# Nanobody design against cytidine deaminase

The target is cytidine deaminase from Pseudomonadota.

Target sequence: MSIRFRGGTTVPTKPKKTGISTPTVDSELFDCAKRACKNSYAPYSRFRVGAAVRAASGKIYTGTNVENIAYPLGTCAEAGAIAAARVAEGGNLVLVDVAVYAEAGDAQHVPCTPCGGCRQRILEFGKNVRVQFFGTDLCCHEVTSGDLLPFSFEFDSKAEQ

Starting nanobody, numbered sequentially rather than by an antibody scheme: QVQLQESGGGLVQPGGSLRLSCAASGSTSGIEVMGWYRQDPGKGRELVALINSFGITIYAGSVKGRFTISRDNAKNTVYLEMSSLKPEDTAVYYCNAKKRLGLRRADRFWGQGTQVTVSS

Backbone model:
Amino acid sequence: MSIRFRGGTTVPTKPKKTGISTPTVDSELFDCAKRACKNSYAPYSRFRVGAAVRAASGKIYTGTNVENIAYPLGTCAEAGAIAAARVAEGGNLVLVDVAVYAEAGDAQHVPCTPCGGCRQRILEFGKNVRVQFFGTDLCCHEVTSGDLLPFSFEFDSKAEQ
Amino acid sequence: QVQLQESGGGLVQPGGSLRLSCAASGSTSGIEVMGWYRQDPGKGRELVALINSFGITIYAGSVKGRFTISRDNAKNTVYLEMSSLKPEDTAVYYCNAKKRLGLRRADRFWGQGTQVTVSS
Repeated sequence: MSIRFRGGTTVPTKPKKTGISTPTVDSELFDCAKRACKNSYAPYSRFRVGAAVRAASGKIYTGTNVENIAYPLGTCAEAGAIAAARVAEGGNLVLVDVAVYAEAGDAQHVPCTPCGGCRQRILEFGKNVRVQFFGTDLCCHEVTSGDLLPFSFEFDSKAEQ
Repeated sequence: QVQLQESGGGLVQPGGSLRLSCAASGSTSGIEVMGWYRQDPGKGRELVALINSFGITIYAGSVKGRFTISRDNAKNTVYLEMSSLKPEDTAVYYCNAKKRLGLRRADRFWGQGTQVTVSS
């Protein structure tokens, strides 16, 4: 068994810059997500989620969470938004932006990030999709799909020829 | 580098109303969250209400339904409409602004405080 080494070069100690600064809130995308959120089907949790995605075409598509009495069969808002985008854009779909918005049962905003499953669904369209959400600090956070799910599920389905 | 100027405090009877204002000046670019905290003498500051630039709000449970926060982004000004005031609302009210400087870095700025007194 062979172990490869770096040729003895000293690794720089300076932290790698994230490349992400204070984001500008995508108000149009969040407005779409908020409006979609009103159509959520969440009778079991009362946690309503709306998602909006922007395709490279500039068009915006939306989705909501759709719960089920068999809880594992519920679908997240992002999955609905991506499905709508795929139907409308066809094989030419390129996702560029995602926004997620959630409300409690009293229509008050609650912090919401994509769940782990939906981080993988977004990542399917590349590691550079820009994702925005508001955190518990009420600040807008913007991260890439790749930063949202480090060490994501991957495999190479192609031959290594 | 951000200055916060509060106004609107005073003395009011129980059940009365007041409107607080806080204007931000100086290096206001990047202020994401503004709001109000209040403090009794010798105690820590407690959250009253927050609002972000998109209009999302958070309220302390003790004021929800009685207080309304709003924000004018163009004027960098936040307002607190206080109604159905109780003696327990008596405190110094401090304006706060959160300016984000990077991914996980932020500065907080405080006003000098304005006294609200609810007394018979």

All structures and binding outcomes here come from computed predictions of the interface, and none has been checked by experiment.

1. After N52Y+I58P, the predicted affinity for the target is far lower than that of the starting design. In the binder's CDR2, Asn52 hydrogen-bonds to the backbone of target Leu138, and both Asn52 and Ile58 rest against that leucine. The variant has no reliable pose. Tyrosine may be too large for the asparagine's place, and proline may distort the backbone. Neither edit is kept.

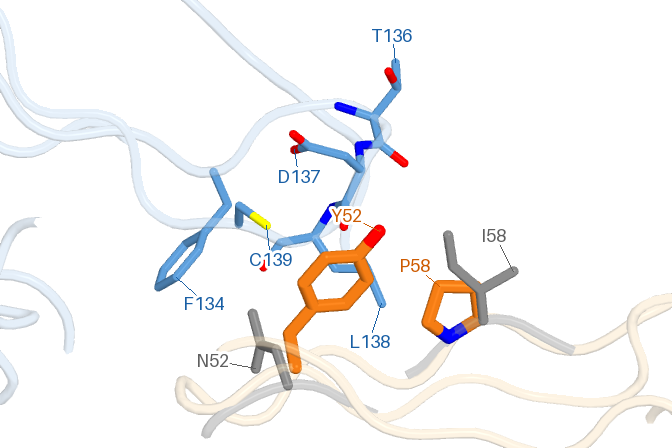
N52Y+I58P overlaid on the earlier pose near target Asp137, Leu138 and Cys139, with old side chains gray, new ones orange and target residues blue. Dashes in these pictures mark polar contacts in a single prediction; a bond that most other predictions lack is treated as absent in the text.

2. The F54D+I58N change is predicted to hurt binding badly. Phe54 in CDR2 lies against target Ser27, Phe30 and Asp31 on a helix and Phe134 on a strand, while binder Ile58 covers target Leu138. The variant cannot be placed with confidence. Both edits make a hydrophobic contact polar, and the new aspartate could repel target Asp31. Both are dropped.

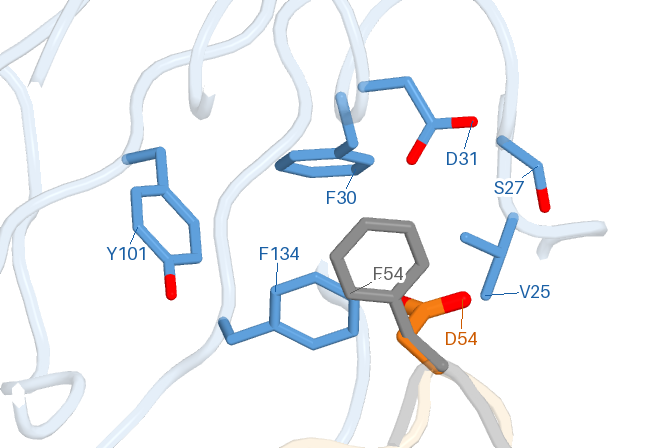
F54D overlaid on the earlier pose, with target Ser27, Phe30, Asp31 and Phe134.

3. For T57F+R100K, the predicted binding verdict is neutral. Position 57 in CDR2 only grazes the target with either side chain. In CDR3, Lys100 keeps the arginine's contacts with target Thr22 and Cys139, but exchanges a hydrogen bond to the target's Cys140 backbone for a backbone hydrogen bond with Thr22. Binder Ile58 also gains contact with target Gln108. Gains and losses may cancel, and the starting design stays.

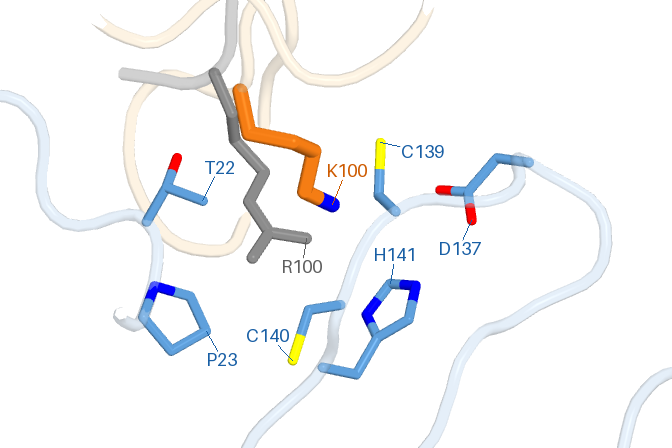
R100K beside target Thr22, Cys139 and Cys140.

4. Computationally, the binder carrying I58V+R104Y binds less well than the best design so far. Valine shortens the CDR2 side chain that meets target Leu138, while Arg104 in CDR3 has no consistent contact to lose. Poorer coverage of the leucine is a plausible cause, but there is no dependable pose, and an effect of the tyrosine cannot be excluded. The pair is discarded.

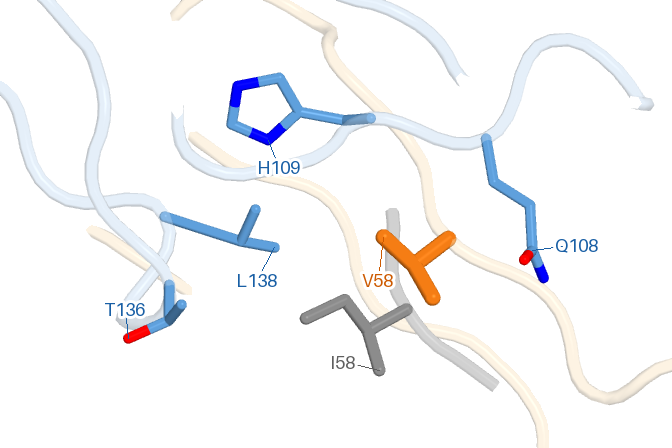
I58V with target Gln108, His109, Thr136 and Leu138.

5. Variant V33T+N52A is modelled as a severely compromised binder. Val33 in CDR1 and Asn52 in CDR2 both sit against target Leu138. Threonine brings a hydroxyl to that nonpolar contact, and alanine lacks the amide needed to bond with the leucine's backbone. Either could explain why no clear binding mode emerges, and neither goes forward.

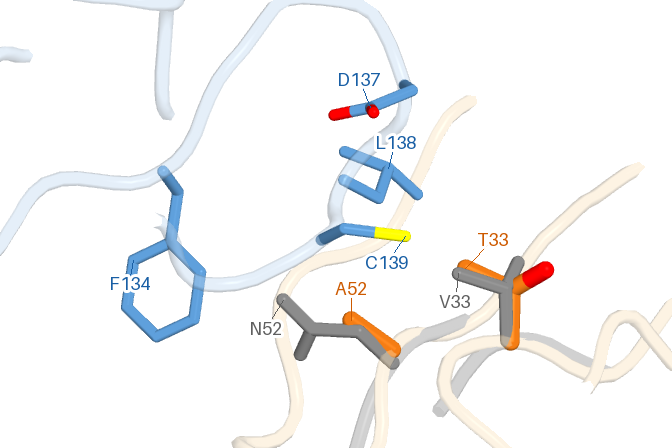
V33T+N52A superposed on the earlier pose, near target Phe134, Leu138 and Cys139.

6. The expected effect of L103P+A106I on affinity is beneficial. In CDR3, Ile106 reaches target Cys139, where alanine makes no lasting contact, and Pro103 gives up the leucine's contact with target Thr18 and just brushes Ile20. Elsewhere, binder Val33 gains target Cys139, binder Phe54 gains target Val25, and binder Tyr59 forms a backbone hydrogen bond with target Gln108. In exchange, binder Lys98 loses its salt bridge to target Asp137, and binder Arg100 leaves target Cys139. Added hydrophobic packing and a stiffer loop may both contribute. This becomes the best design so far.

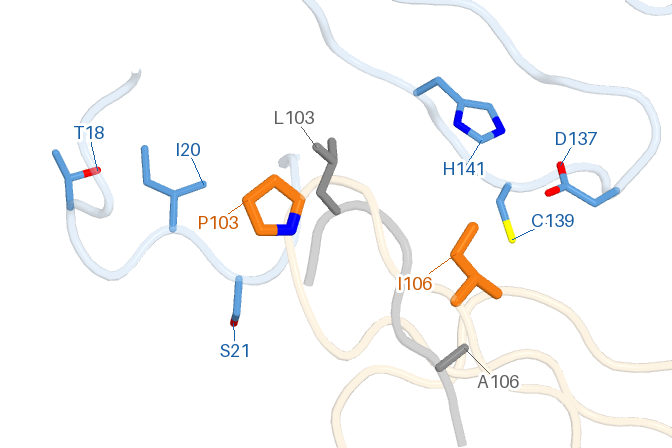
L103P+A106I with target Thr18, Ile20 and Cys139.

7. After N52Q+K98F, the computed affinity is much lower. Glutamine keeps the amide of binder Asn52 but adds a carbon, which may spoil the hydrogen bond to the target's Leu138 backbone. In CDR3, Lys98 lies against target Asp137 and Cys139, so phenylalanine removes a positive charge beside an acid. No trustworthy pose shows which matters more, and both edits are dropped.

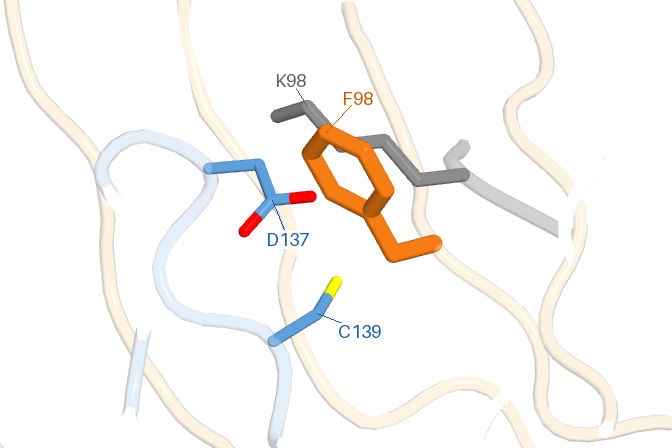
K98F next to target Asp137 and Cys139.

8. The F54D+K98F change greatly hurts predicted binding and is not kept. Binder Phe54 now contacts target Val25, Ser27, Phe30 and Phe134, a largely nonpolar patch where burying a carboxylate should be costly. The binder also loses its lysine beside target Asp137. The variant's placement is uncertain, and although each edit has already appeared in a poor pair, neither is isolated.

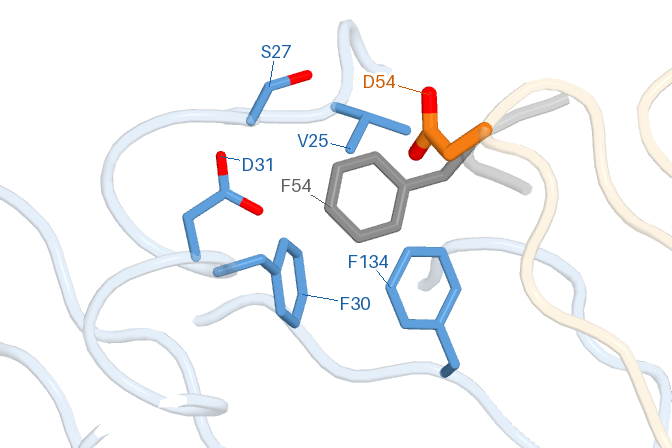
F54D laid onto the earlier pose, among target Val25, Ser27, Phe30 and Phe134.

9. For R100M+P103F, the computed verdict is strongly unfavorable. Arg100 in CDR3 rests on target Thr22 and Pro23 and hydrogen-bonds to the backbone of target Cys140, a bond that methionine's side chain cannot donate. Binder Pro103 hardly meets target Ile20, so any cost of replacing it may lie in loop shape or added bulk. The variant has no convincing pose and is set aside.

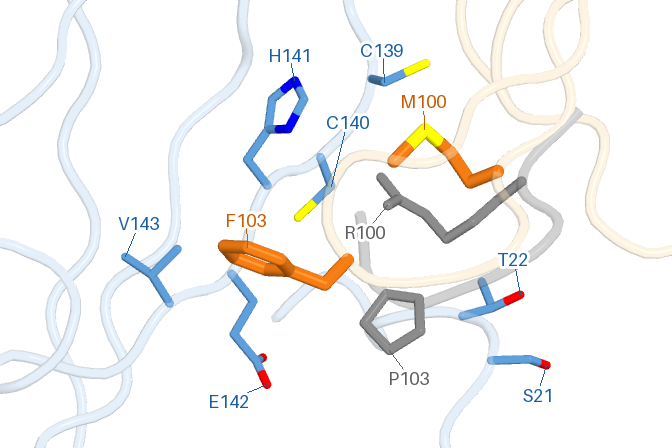
R100M+P103F overlaid on the earlier pose, with target Ser21, Thr22, Cys139 and Cys140.

10. Computationally, the binder carrying R100P+P103L compares unfavorably with the best design so far. Proline at binder position 100 cannot supply the arginine's hydrogen bond to target Cys140 and may bend CDR3. Position 103 returns to the leucine that the starting design tolerates, which casts more suspicion on R100P, though no reliable pose confirms this. Neither edit is retained.

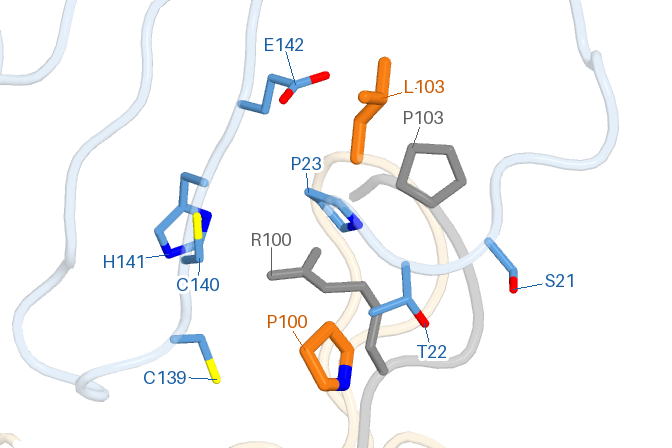
R100P+P103L superposed on the earlier pose, near target Thr22, Pro23 and Cys140.

11. Variant L50F+I56R is predicted to be a far weaker binder. In CDR2, Ile56 nestles among target Tyr101, His109 and Phe134, and Leu50 lightly touches target Leu138. A long, charged arginine probably suits that cluster of rings poorly, and phenylalanine may crowd its neighbors. The variant finds no well-defined position on the target and is discarded.

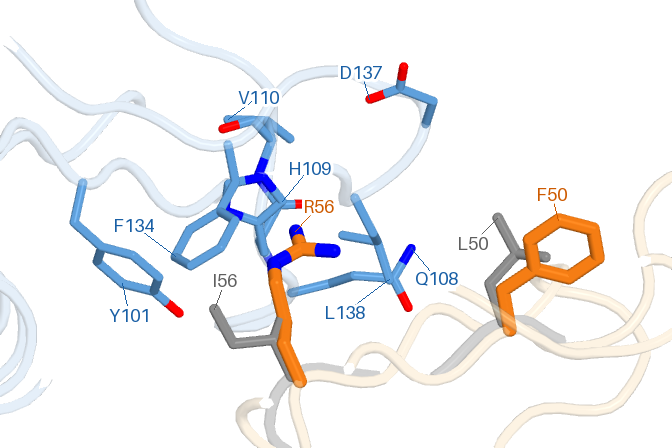
L50F+I56R laid onto the earlier pose, with target Tyr101, His109, Phe134 and Leu138.

12. The modelled effect of Y59P+I106N on affinity is highly detrimental. Tyr59 in CDR2 makes a backbone hydrogen bond with target Gln108, which proline could disrupt through its rigid ring and missing amide hydrogen. Asparagine at binder position 106 makes the contact with target Cys139 polar. Without a dependable pose both remain inferences, and the edits are dropped.

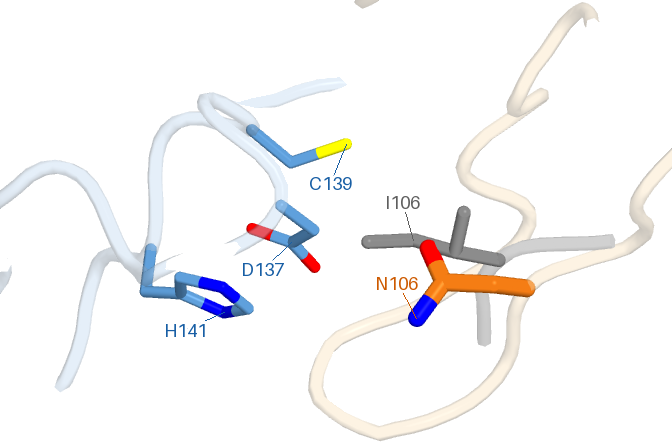
I106N overlaid on the earlier pose, beside target Asp137, Cys139 and His141.

13. After F54Y+I56L, the predicted affinity is higher. In CDR2, Tyr54 keeps the ring's contacts with target Val25, Ser27, Phe30 and Phe134, and adds hydrogen bonds to both the side chain and backbone of target Asp31. Binder Leu56 retains target Tyr101, His109 and Phe134 and also reaches Leu138. Each conservative edit preserves the packing and adds to it, so the credit cannot be divided. Both join the best design so far.

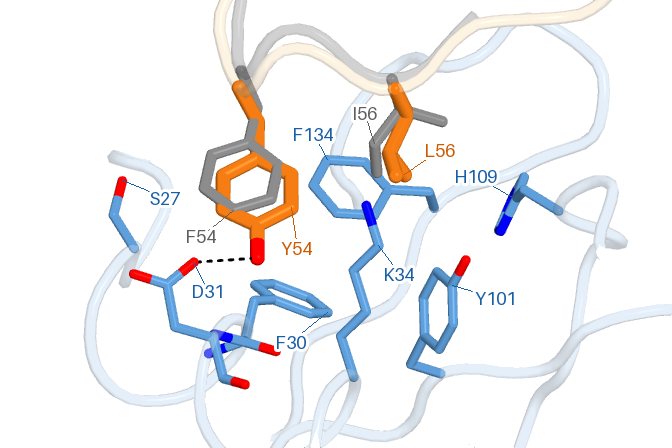
F54Y+I56L among target Phe30, Asp31, Tyr101, His109 and Phe134.

14. The L56I+P103F change is expected to hurt binding sharply. Isoleucine at binder position 56 loses target Leu138 but keeps the other three partners. In CDR3, Pro103 by now lies against target Ile20 and Ser21, whereas Phe103 meets target Pro23 instead. Binder Lys98 trades its packing against target Asp137 for a hydrogen bond to that residue's backbone. These modest shifts do not readily explain so large a drop. Leu56 and Pro103 stay in the binder.

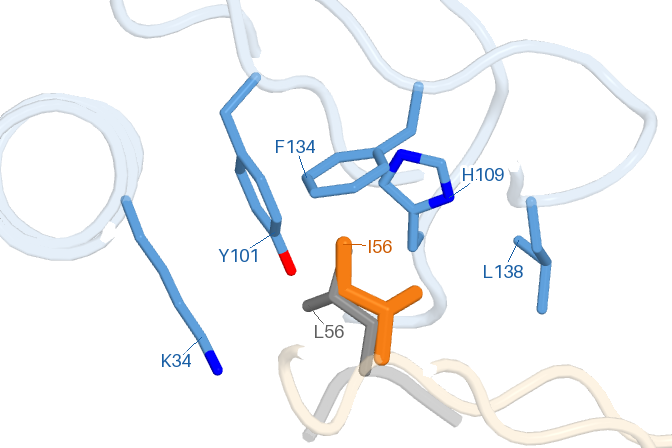
L56I with target Tyr101, His109, Phe134 and Leu138.

15. For Y54N+I106H, the predicted verdict is very unfavorable. Asparagine can form hydrogen bonds, but is probably too small to cover target Phe30 and Phe134 and reach Asp31 as binder Tyr54 does. In CDR3, histidine is more polar than the isoleucine that rests on target Cys139. The variant cannot be positioned reliably and is not carried forward.

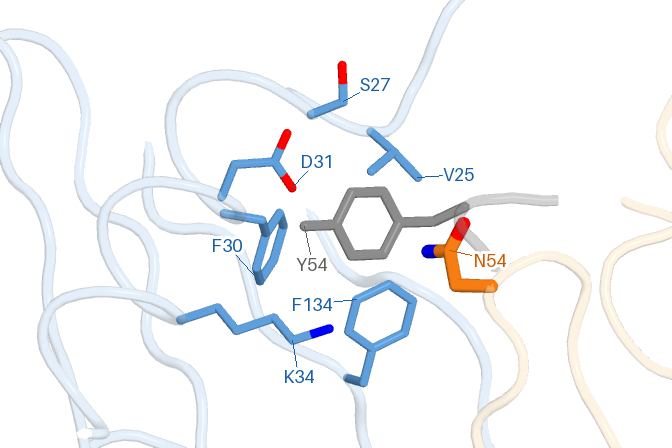
Y54N near target Val25, Phe30, Asp31 and Phe134.

16. Computationally, the binder carrying V33A+I58R binds better than the best design so far, and it takes that place. Ala33 in CDR1 still touches target Leu138 but loses Cys139. Arg58 in CDR2 gives up target His109, keeps Leu138, and both lies against target Thr136 and hydrogen-bonds to its backbone. Arginine's aliphatic stem plausibly stands in for isoleucine while its tip adds a polar anchor, although the smaller residue at binder position 33 may also contribute.

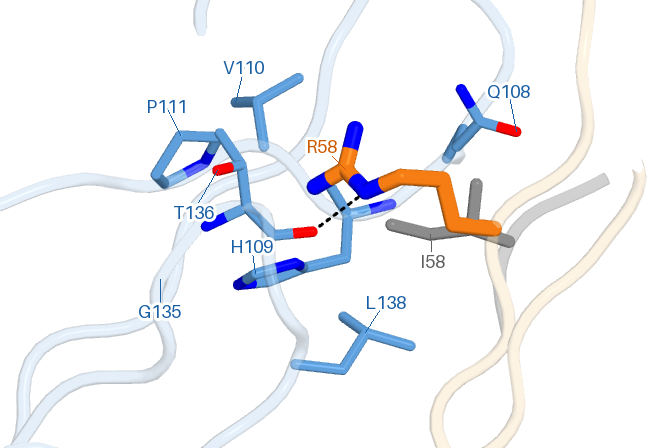
I58R with target His109, Thr136 and Leu138.

17. Variant L50V+N52R is modelled as a greatly weakened binder. Leu50 in CDR2 now presses against target Asp137 and Leu138, and valine may fall short of them. Arginine is probably too long to reproduce the bond from binder Asn52 to the target's Leu138 backbone. No credible pose results, and the pair is rejected.

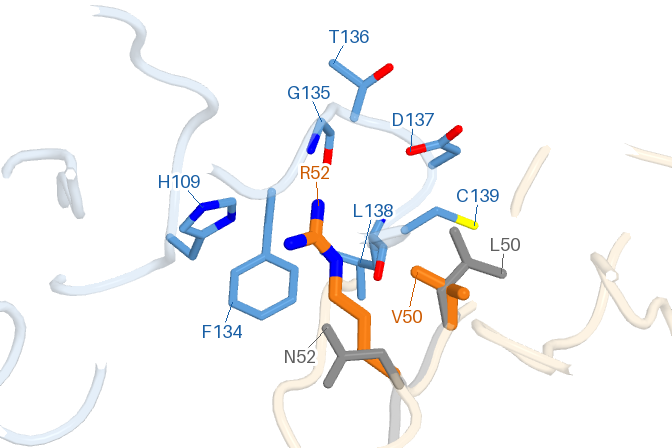
L50V+N52R superposed on the earlier pose, near target Phe134, Asp137 and Leu138.

18. The expected effect of Y54E+R58N on affinity is severely detrimental. Glutamate removes the ring of binder Tyr54 and would bring a negative charge close to target Asp31. Asparagine is probably too short to span target Leu138 and Thr136 as binder Arg58 does. The variant's binding mode is unresolved, and neither edit is kept.

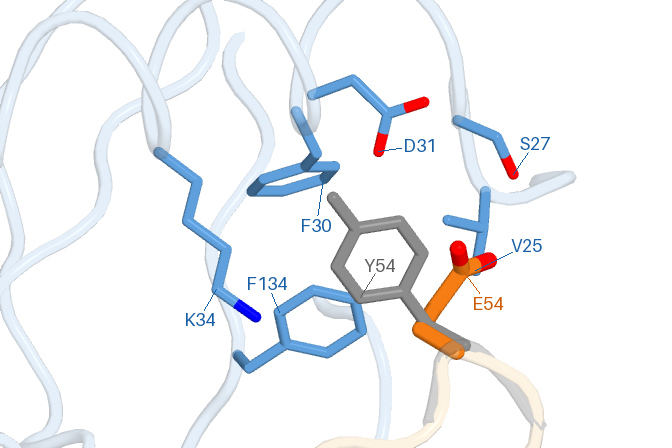
Y54E laid onto the earlier pose, with target Ser27, Phe30, Asp31 and Phe134.

The best design overall comes from trial 16 and carries V33A+F54Y+I56L+I58R+L103P+A106I. It is predicted to bind far better than the starting design, with moderate confidence in the modelled interface.

Final sequence: QVQLQESGGGLVQPGGSLRLSCAASGSTSGIEAMGWYRQDPGKGRELVALINSYGLTRYAGSVKGRFTISRDNAKNTVYLEMSSLKPEDTAVYYCNAKKRLGPRRIDRFWGQGTQVTVSS

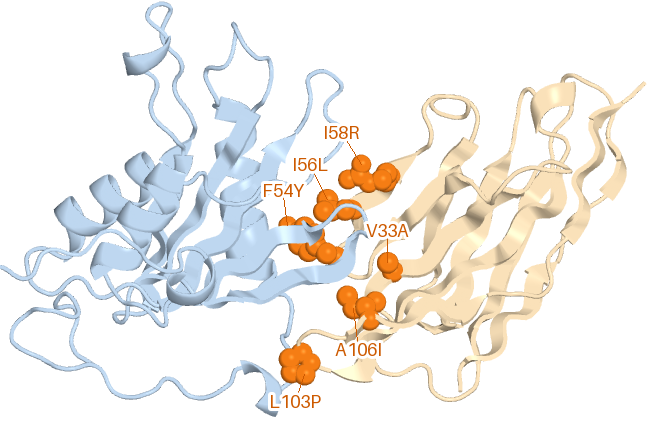
The whole final complex, with the target pale blue, the binder pale orange and the side chains that differ from the start as orange spheres.

The predictions favor a binder that covers the target's Leu138–Cys140 strand and the neighboring aromatic patch, mainly through CDR2. Because all edits come in pairs, preferences at single positions are inferred. Binder position 54 favors an aromatic ring against target Phe30 and Phe134, with tyrosine adding hydrogen bonds to Asp31. Position 56 favors an aliphatic side chain, leucine in the best design, among target Tyr101, His109 and Phe134. Around target Leu138, the favored binder residues are Leu50, Asn52 with its bond to the target backbone, a small nonpolar residue at 33, and isoleucine or arginine at 58, the latter also reaching target Thr136.

In CDR3, the predictions favor arginine or lysine at 100 and the pairing of Pro103 with Ile106, whose side chain covers target Cys139, while Lys98 stays beside target Asp137. The final model also has binder Glu32 bonded to the backbone of target Cys140, and salt bridges from binder Lys64 and Arg104 to target Asp106 and Asp147 respectively, though no trial establishes their worth.

The predictions disfavor every pair that replaces binder Asn52, puts an acidic or small polar residue at 54, or places valine, asparagine or proline at 58. The same holds for pairs with arginine at 56, a polar residue at 106, phenylalanine at 98 or 103, or proline at 59 or 100. They favor keeping the central hydrophobic packing intact while adding contacts and hydrogen bonds at its edges.